# Tuning a nanobody against Ten1

The starting design is a 116-residue nanobody (VHH) modelled against the CST complex subunit Ten1 from Dothideomycetes.

Target sequence: MNPLPSSRLVFLSDLKRTRAGEKVRFLGCVECYDVCTATLTLKHAYPANPSTIAHVNIEHVLESVNRDDLEIGAWLNIIGTVAPPTTSAKQRSKMTQRETAADNVHVLATLLWNAGDIQLDAYEKAVEARKAADALFDRA

Starting nanobody: QLQLVESGGGLVQAGGSLRLSCTASGSVMVMGWFRQGPGKEREFVAYIIILLGSLYYADSVKGRFTISRDNAKNTLYLQMNSLKSEDTAVYYCAAVRKIGGYNLVWGKGTRVTVSS

Computed backbone of the complex, before any changes:
Amino acid sequence: MNPLPSSRLVFLSDLKRTRAGEKVRFLGCVECYDVCTATLTLKHAYPANPSTIAHVNIEHVLESVNRDDLEIGAWLNIIGTVAPPTTSAKQRSKMTQRETAADNVHVLATLLWNAGDIQLDAYEKAVEARKAADALFDRA
Amino acid sequence: QLQLVESGGGLVQAGGSLRLSCTASGSVMVMGWFRQGPGKEREFVAYIIILLGSLYYADSVKGRFTISRDNAKNTLYLQMNSLKSEDTAVYYCAAVRKIGGYNLVWGKGTRVTVSS
Repeated sequence: MNPLPSSRLVFLSDLKRTRAGEKVRFLGCVECYDVCTATLTLKHAYPANPSTIAHVNIEHVLESVNRDDLEIGAWLNIIGTVAPPTTSAKQRSKMTQRETAADNVHVLATLLWNAGDIQLDAYEKAVEARKAADALFDRA
Repeated sequence: QLQLVESGGGLVQAGGSLRLSCTASGSVMVMGWFRQGPGKEREFVAYIIILLGSLYYADSVKGRFTISRDNAKNTLYLQMNSLKSEDTAVYYCAAVRKIGGYNLVWGKGTRVTVSS
């Protein structure tokens, strides 16, 4: 049971179209963790060919994070608030070539938990079903 | 094909409680409750994404209504507590399943009347 307050369940790739300040829930796979900034780099390759990278600041949830949650390849559920876009040239110059070519979204995490042995295809279908339900409910 | 059968509606006094049930005849991915009060448009109440166990509630019912599911019976429940006259409505079960595309199915509804 997830007792958390309402947050919009989205794909990581949807974050590029999400308003700053909006509370979201998404799944991402750890690509790296920067200890100095307490920031995770997360990706989720679905829908096909997404270029979105989520930079998730975990400073507010550090006491609840296990070492395994930070390992490359770990799948994490994130609840957090989308941060305002960054336009700093200095920040852009620190980014890798791949990050420069991608849509970069920053999220301040308020909750994080390991997804464990998640069935990715089932998860992806569940999120699609939610999005389809919203559309279908509007037409009804 | 897929059928949704609601039950549990009735007359209840303000402040009282009622539990609605909705049984699905087949596999579904999302189940939820909507309601339509007299002279009002149909409005969202609550739903569950079954695989994830994720629960979502309308602001107007948070803290008073609880959605739950019995997977063995393929049944969705809506526990309604601290009922108000504004909760008077026909409550509809809705479900989404994938057969090719995503398909929405509605139940026939169950009437809830909250009297003062």

Numbering runs sequentially along each chain, without an antibody scheme. The nanobody sits mainly on the target's helical stretch from Ala122 to Phe137 and also reaches Arg25 on a target strand. All mutations are in the binder. Every structure and binding effect here is computed, not measured in a laboratory.

## Step 1: S54D + L104V

Problem: Binder Ser54 hydrogen-bonds to target Arg25, and Leu104 rests on target Leu136 and Phe137. Would S54D + L104V make a stronger or a weaker candidate?

Solution: Neither; predicted binding is about equivalent, and the start remains the baseline. The nanobody sits differently, with Val104 on target Ala135 and Asp54 lacking a steady partner. This pair alone cannot separate the two effects.

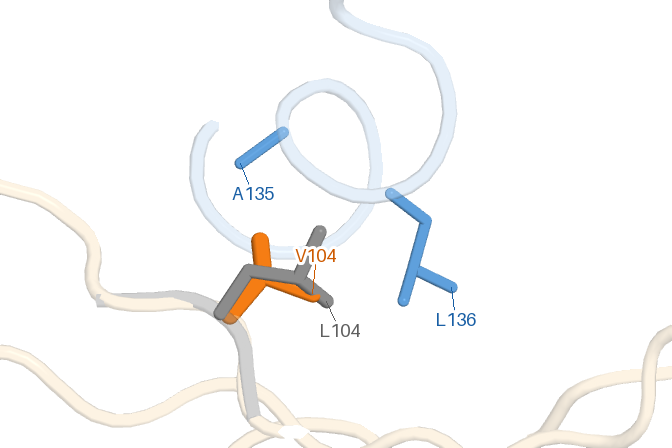
L104V near target Ala135 and Leu136, with the old binder overlaid on the new pose (old side chain gray, new orange, target blue). Dashes in these pictures mark polar contacts in a single prediction; some don't hold up in repeat predictions, and the text doesn't count them.

## Step 2: A94F

Problem: Binder Ala94 has no consistent contact with the target. Up, down, or flat: predicted binding after A94F?

Solution: Far down, with no reliable pose. No lost Ala94 contact explains this, though a bulky ring may crowd the neighbouring binder residues.

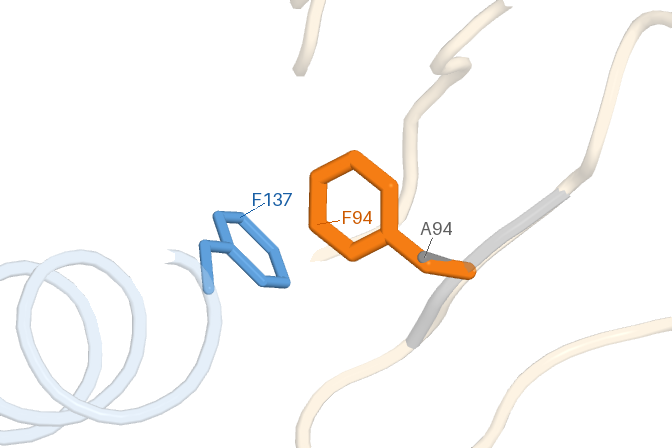
A94F overlaid on the baseline pose, near target Phe137.

## Step 3: Y102N

Problem: Binder Tyr102 lies against target Glu128, Ala129 and Ala132 and hydrogen-bonds to Glu128. What happens to predicted affinity with Y102N?

Solution: It falls, and the pose becomes uncertain. Short, polar asparagine probably cannot cover the two alanines as a ring does.

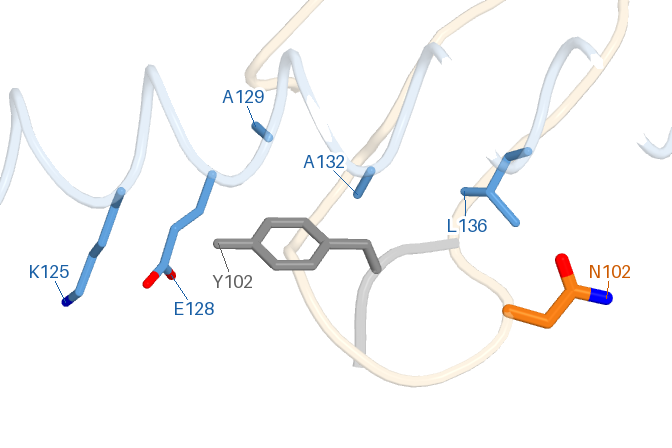
Y102N overlaid on the baseline pose, near target Glu128, Ala129 and Ala132.

## Step 4: I49L + Y102E

Problem: Binder Ile49 touches target Arg130, while Tyr102 covers the patch around target Glu128. Is modelled binding worse or better with I49L + Y102E?

Solution: Much worse, with no dependable placement. Glutamate removes the ring and may repel Glu128, but the share owed to I49L is unknown.

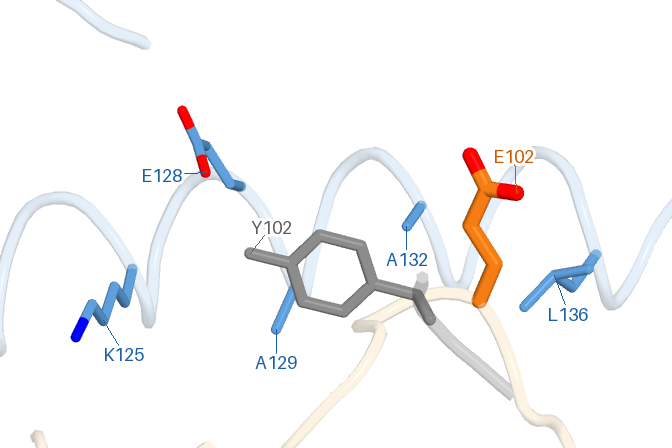
Y102E overlaid on the baseline pose, near target Lys125, Glu128 and Ala132.

## Step 5: I49Y + Y102N

Problem: I49Y + Y102N again replaces the binder's isoleucine on target Arg130 and its tyrosine beside target Glu128. Is this a stronger or a weaker candidate?

Solution: Far weaker, by prediction, and its pose is unresolved. The drop exceeds that of Y102N alone, suggesting that Tyr49 adds a cost in this setting.

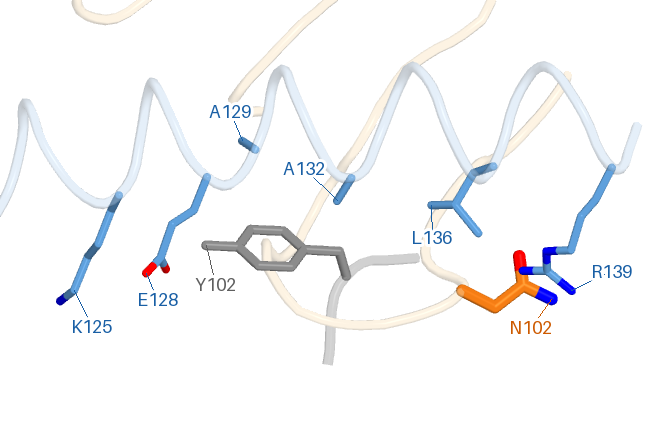
Y102N overlaid on the baseline pose, near target Glu128, Ala132 and Arg139.

## Step 6: I49Y

Problem: Now only binder Ile49, which leans on target Arg130, changes. Does computed binding go up, go down, or stay flat after I49Y?

Solution: It stays roughly flat, so the baseline stands. Tyr49 meets target Ala129 in a different pose. The larger residue seems tolerable while binder Tyr102 is present.

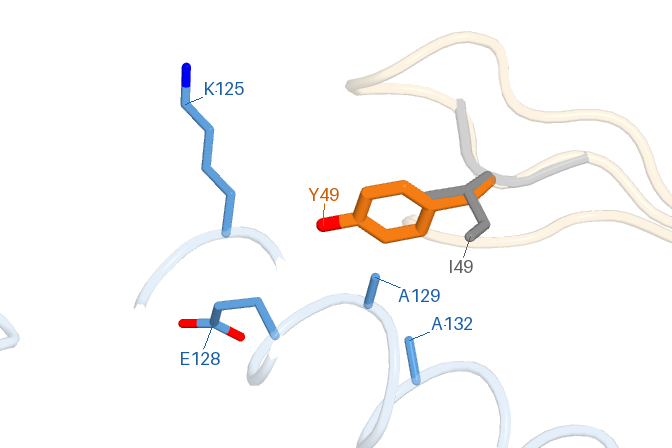
I49Y near target Glu128 and Ala129, with the old binder overlaid on the new pose.

## Step 7: Y102G

Problem: Y102G removes the binder side chain spanning target Glu128, Ala129 and Ala132. What happens to affinity?

Solution: Predicted affinity falls sharply, and no trustworthy pose emerges. Glycine likely leaves the patch bare and may also loosen the binder's loop.

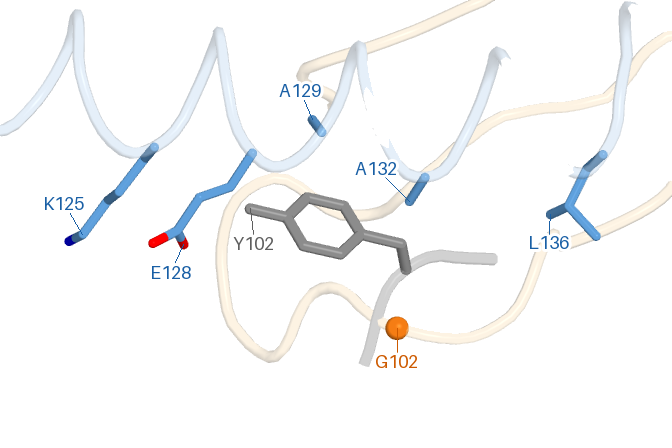
Y102G with target Glu128, Ala129 and Ala132.

## Step 8: V96W + N103M

Problem: Binder Val96 sits on target Ala133, and Asn103 only grazes target Leu136. Is predicted binding worse or better with V96W + N103M?

Solution: Far worse, without a clear binding mode. Tryptophan may be too large for the space against the helix, although neither mutation is tested alone.

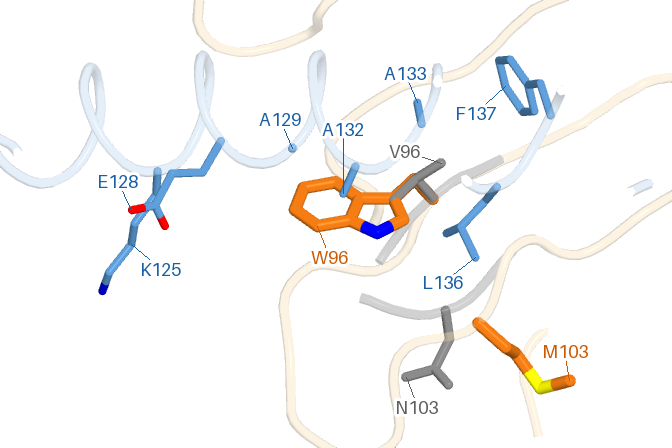
V96W + N103M overlaid on the baseline pose, near target Ala133, Leu136 and Phe137.

## Step 9: V30R + Y102M

Problem: Binder Val30 and Tyr102 both touch target Ala129, with Tyr102 also reaching Glu128 and Ala132. Would V30R + Y102M be a stronger or a weaker candidate?

Solution: Much weaker in the prediction, which cannot place it reliably. A long, charged arginine in a nonpolar contact could be responsible, as could the loss of the ring.

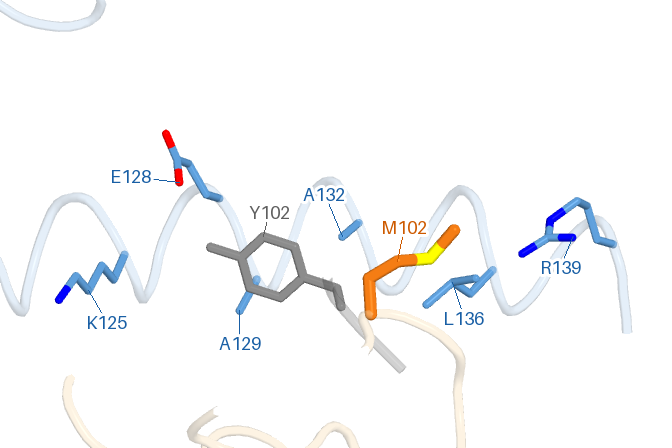
Y102M overlaid on the baseline pose, near target Glu128, Ala129 and Ala132.

## Step 10: S54D

Problem: Binder Ser54 shares a hydrogen bond with target Arg25. Up, down, or flat: expected binding after S54D alone?

Solution: Up, and this becomes the baseline. Asp54 lies against Arg25 and forms a salt bridge, a charge pairing that plausibly explains the gain. Binder Tyr56 also gains contact with target Arg130, and binder Val96 with target Leu136. In step 1, then, shortening Leu104 apparently cancels this benefit.

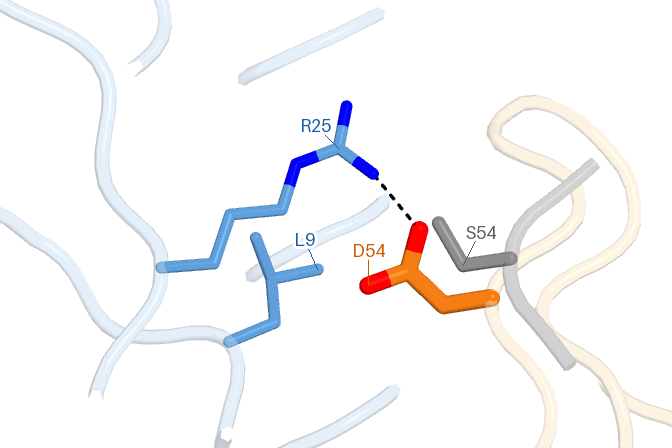
S54D with target Leu9 and Arg25.

## Step 11: D54Q + Y102F

Problem: Binder Asp54 pairs with target Arg25, and Tyr102 hydrogen-bonds to target Glu128 while covering the helix. What happens to affinity with D54Q + Y102F?

Solution: Predicted affinity rises, and both mutations enter the baseline. Gln54 hydrogen-bonds to target Arg25 and Ser7, including the Ser7 backbone. Phe102 loses the hydrogen bond but keeps the packing. Glutamine's longer reach may help, though this step alone cannot assign credit.

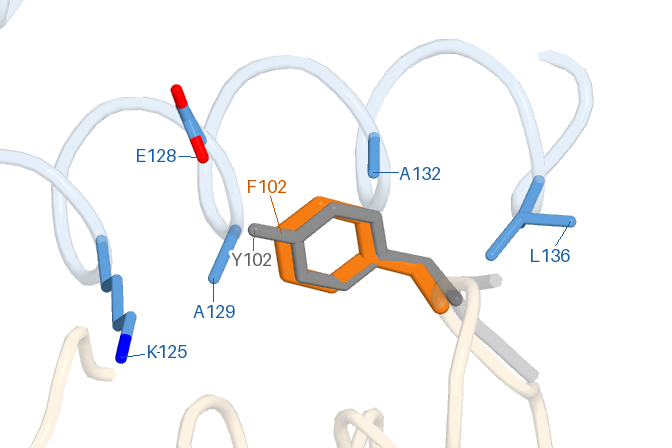
Y102F with target Glu128, Ala129 and Ala132.

## Step 12: Y47A + Y56G

Problem: In this baseline, binder Tyr47 touches target Arg130 and Phe137 and hydrogen-bonds to Asp134. Binder Tyr56 also touches Arg130 and hydrogen-bonds to the backbone of target Leu9. Is modelled binding worse or better with Y47A + Y56G?

Solution: Much worse. The pose shifts, leaving Ala47 just brushing target Leu136 and Gly56 without a lasting contact. Removing both rings probably strips away support around Arg130.

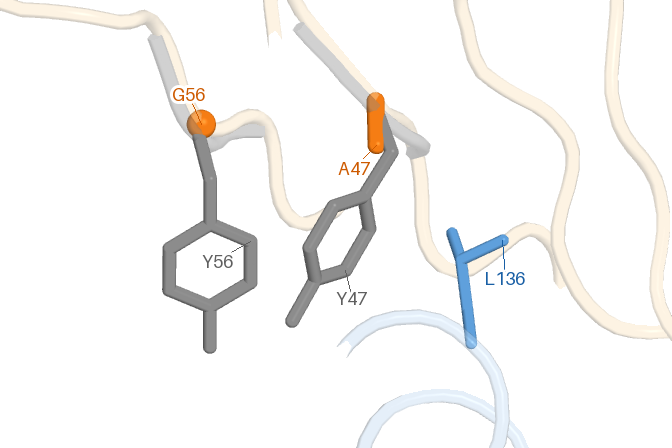
Y47A + Y56G near target Leu136, with the old binder overlaid on the new pose.

## Step 13: Y47G

Problem: Binder Tyr47 spans target Arg130, Asp134 and Phe137. Would Y47G alone make a stronger or a weaker candidate?

Solution: Far weaker, as modelled, with no convincing pose. The packing and hydrogen bonding of Tyr47 appear important even with binder Tyr56 intact.

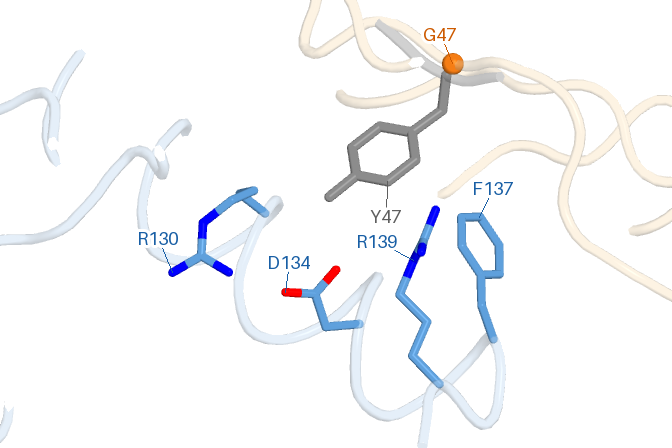
Y47G overlaid on the baseline pose, near target Arg130, Asp134 and Phe137.

## Step 14: F102Y

Problem: Binder Phe102 covers target Glu128, Ala129 and Ala132. Is predicted binding up, down, or flat after F102Y?

Solution: About flat, so Phe102 stays. The hydrogen bond to Glu128 returns without clear benefit, suggesting that the ring matters more than the hydroxyl. This also points to D54Q as the likelier source of the gain in step 11.

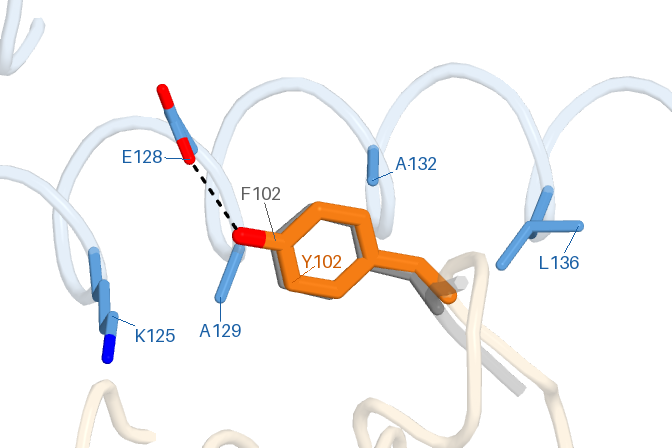
F102Y with target Glu128, Ala129 and Ala132.

## Step 15: Q54D + L55T

Problem: Binder Gln54 hydrogen-bonds to target Ser7 and Arg25, while Leu55 has no regular target partner. What happens to affinity with Q54D + L55T?

Solution: Computed affinity rises, giving a new baseline. Asp54 gives up the Ser7 bonds and restores the Arg25 salt bridge, while Thr55 makes no steady contact. The contacts do not fully explain the gain, since step 11 improves while losing that same bridge. Threonine may favor a loop shape that suits aspartate, but it is never tested alone.

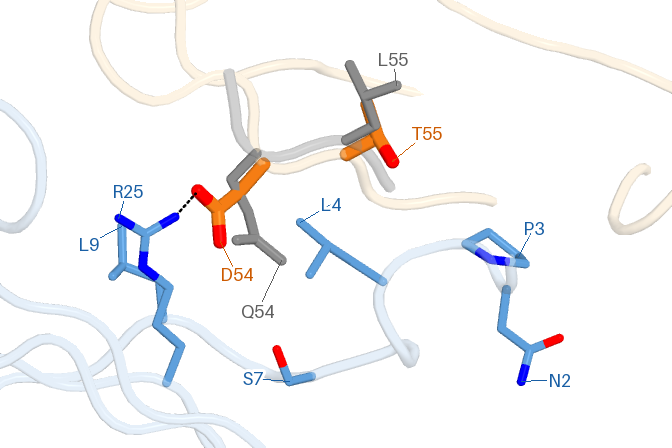
Q54D + L55T with target Ser7, Leu9 and Arg25.

## The final design: S54D + L55T + Y102F

The step 15 design is the best overall. Its predicted binding is far better than the start's, and its interface is modelled with confidence.

Final nanobody: QLQLVESGGGLVQAGGSLRLSCTASGSVMVMGWFRQGPGKEREFVAYIIILLGDTYYADSVKGRFTISRDNAKNTLYLQMNSLKSEDTAVYYCAAVRKIGGFNLVWGKGTRVTVSS

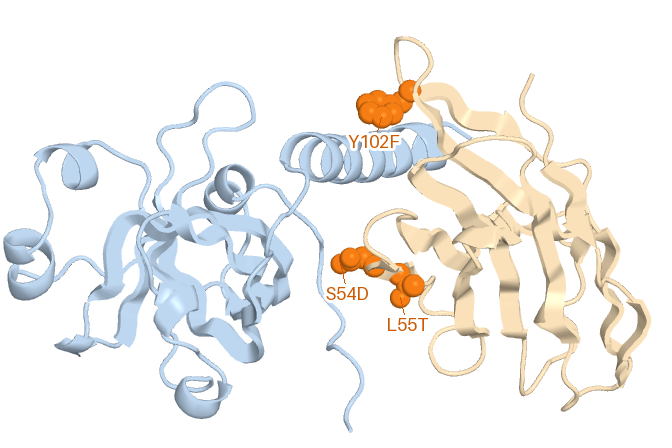
The final complex, with the target pale blue, the binder pale orange and the side chains of S54D + L55T + Y102F as orange spheres.

## What this target wants from a binder

The predictions favor aromatic cover along the target helix. Binder position 102 takes phenylalanine or tyrosine over target Glu128, Ala129 and Ala132. Position 47 favors tyrosine, which reaches target Arg130, Asp134 and Phe137, and position 104 favors leucine over valine against target Leu136 and Phe137. Binder Val30, Tyr56 and Val96 add packing, though their individual contributions are untested.

Near target Arg25, the predictions favor aspartate or glutamine over serine at binder position 54, with Asp54 beside Thr55 the best combination tried. They argue against removing the ring at binder position 47 or 102 and against phenylalanine at 94. Less certainly, because the evidence comes from paired mutations, they also discourage arginine at 30 and tryptophan at 96, where compact nonpolar side chains fit the helix.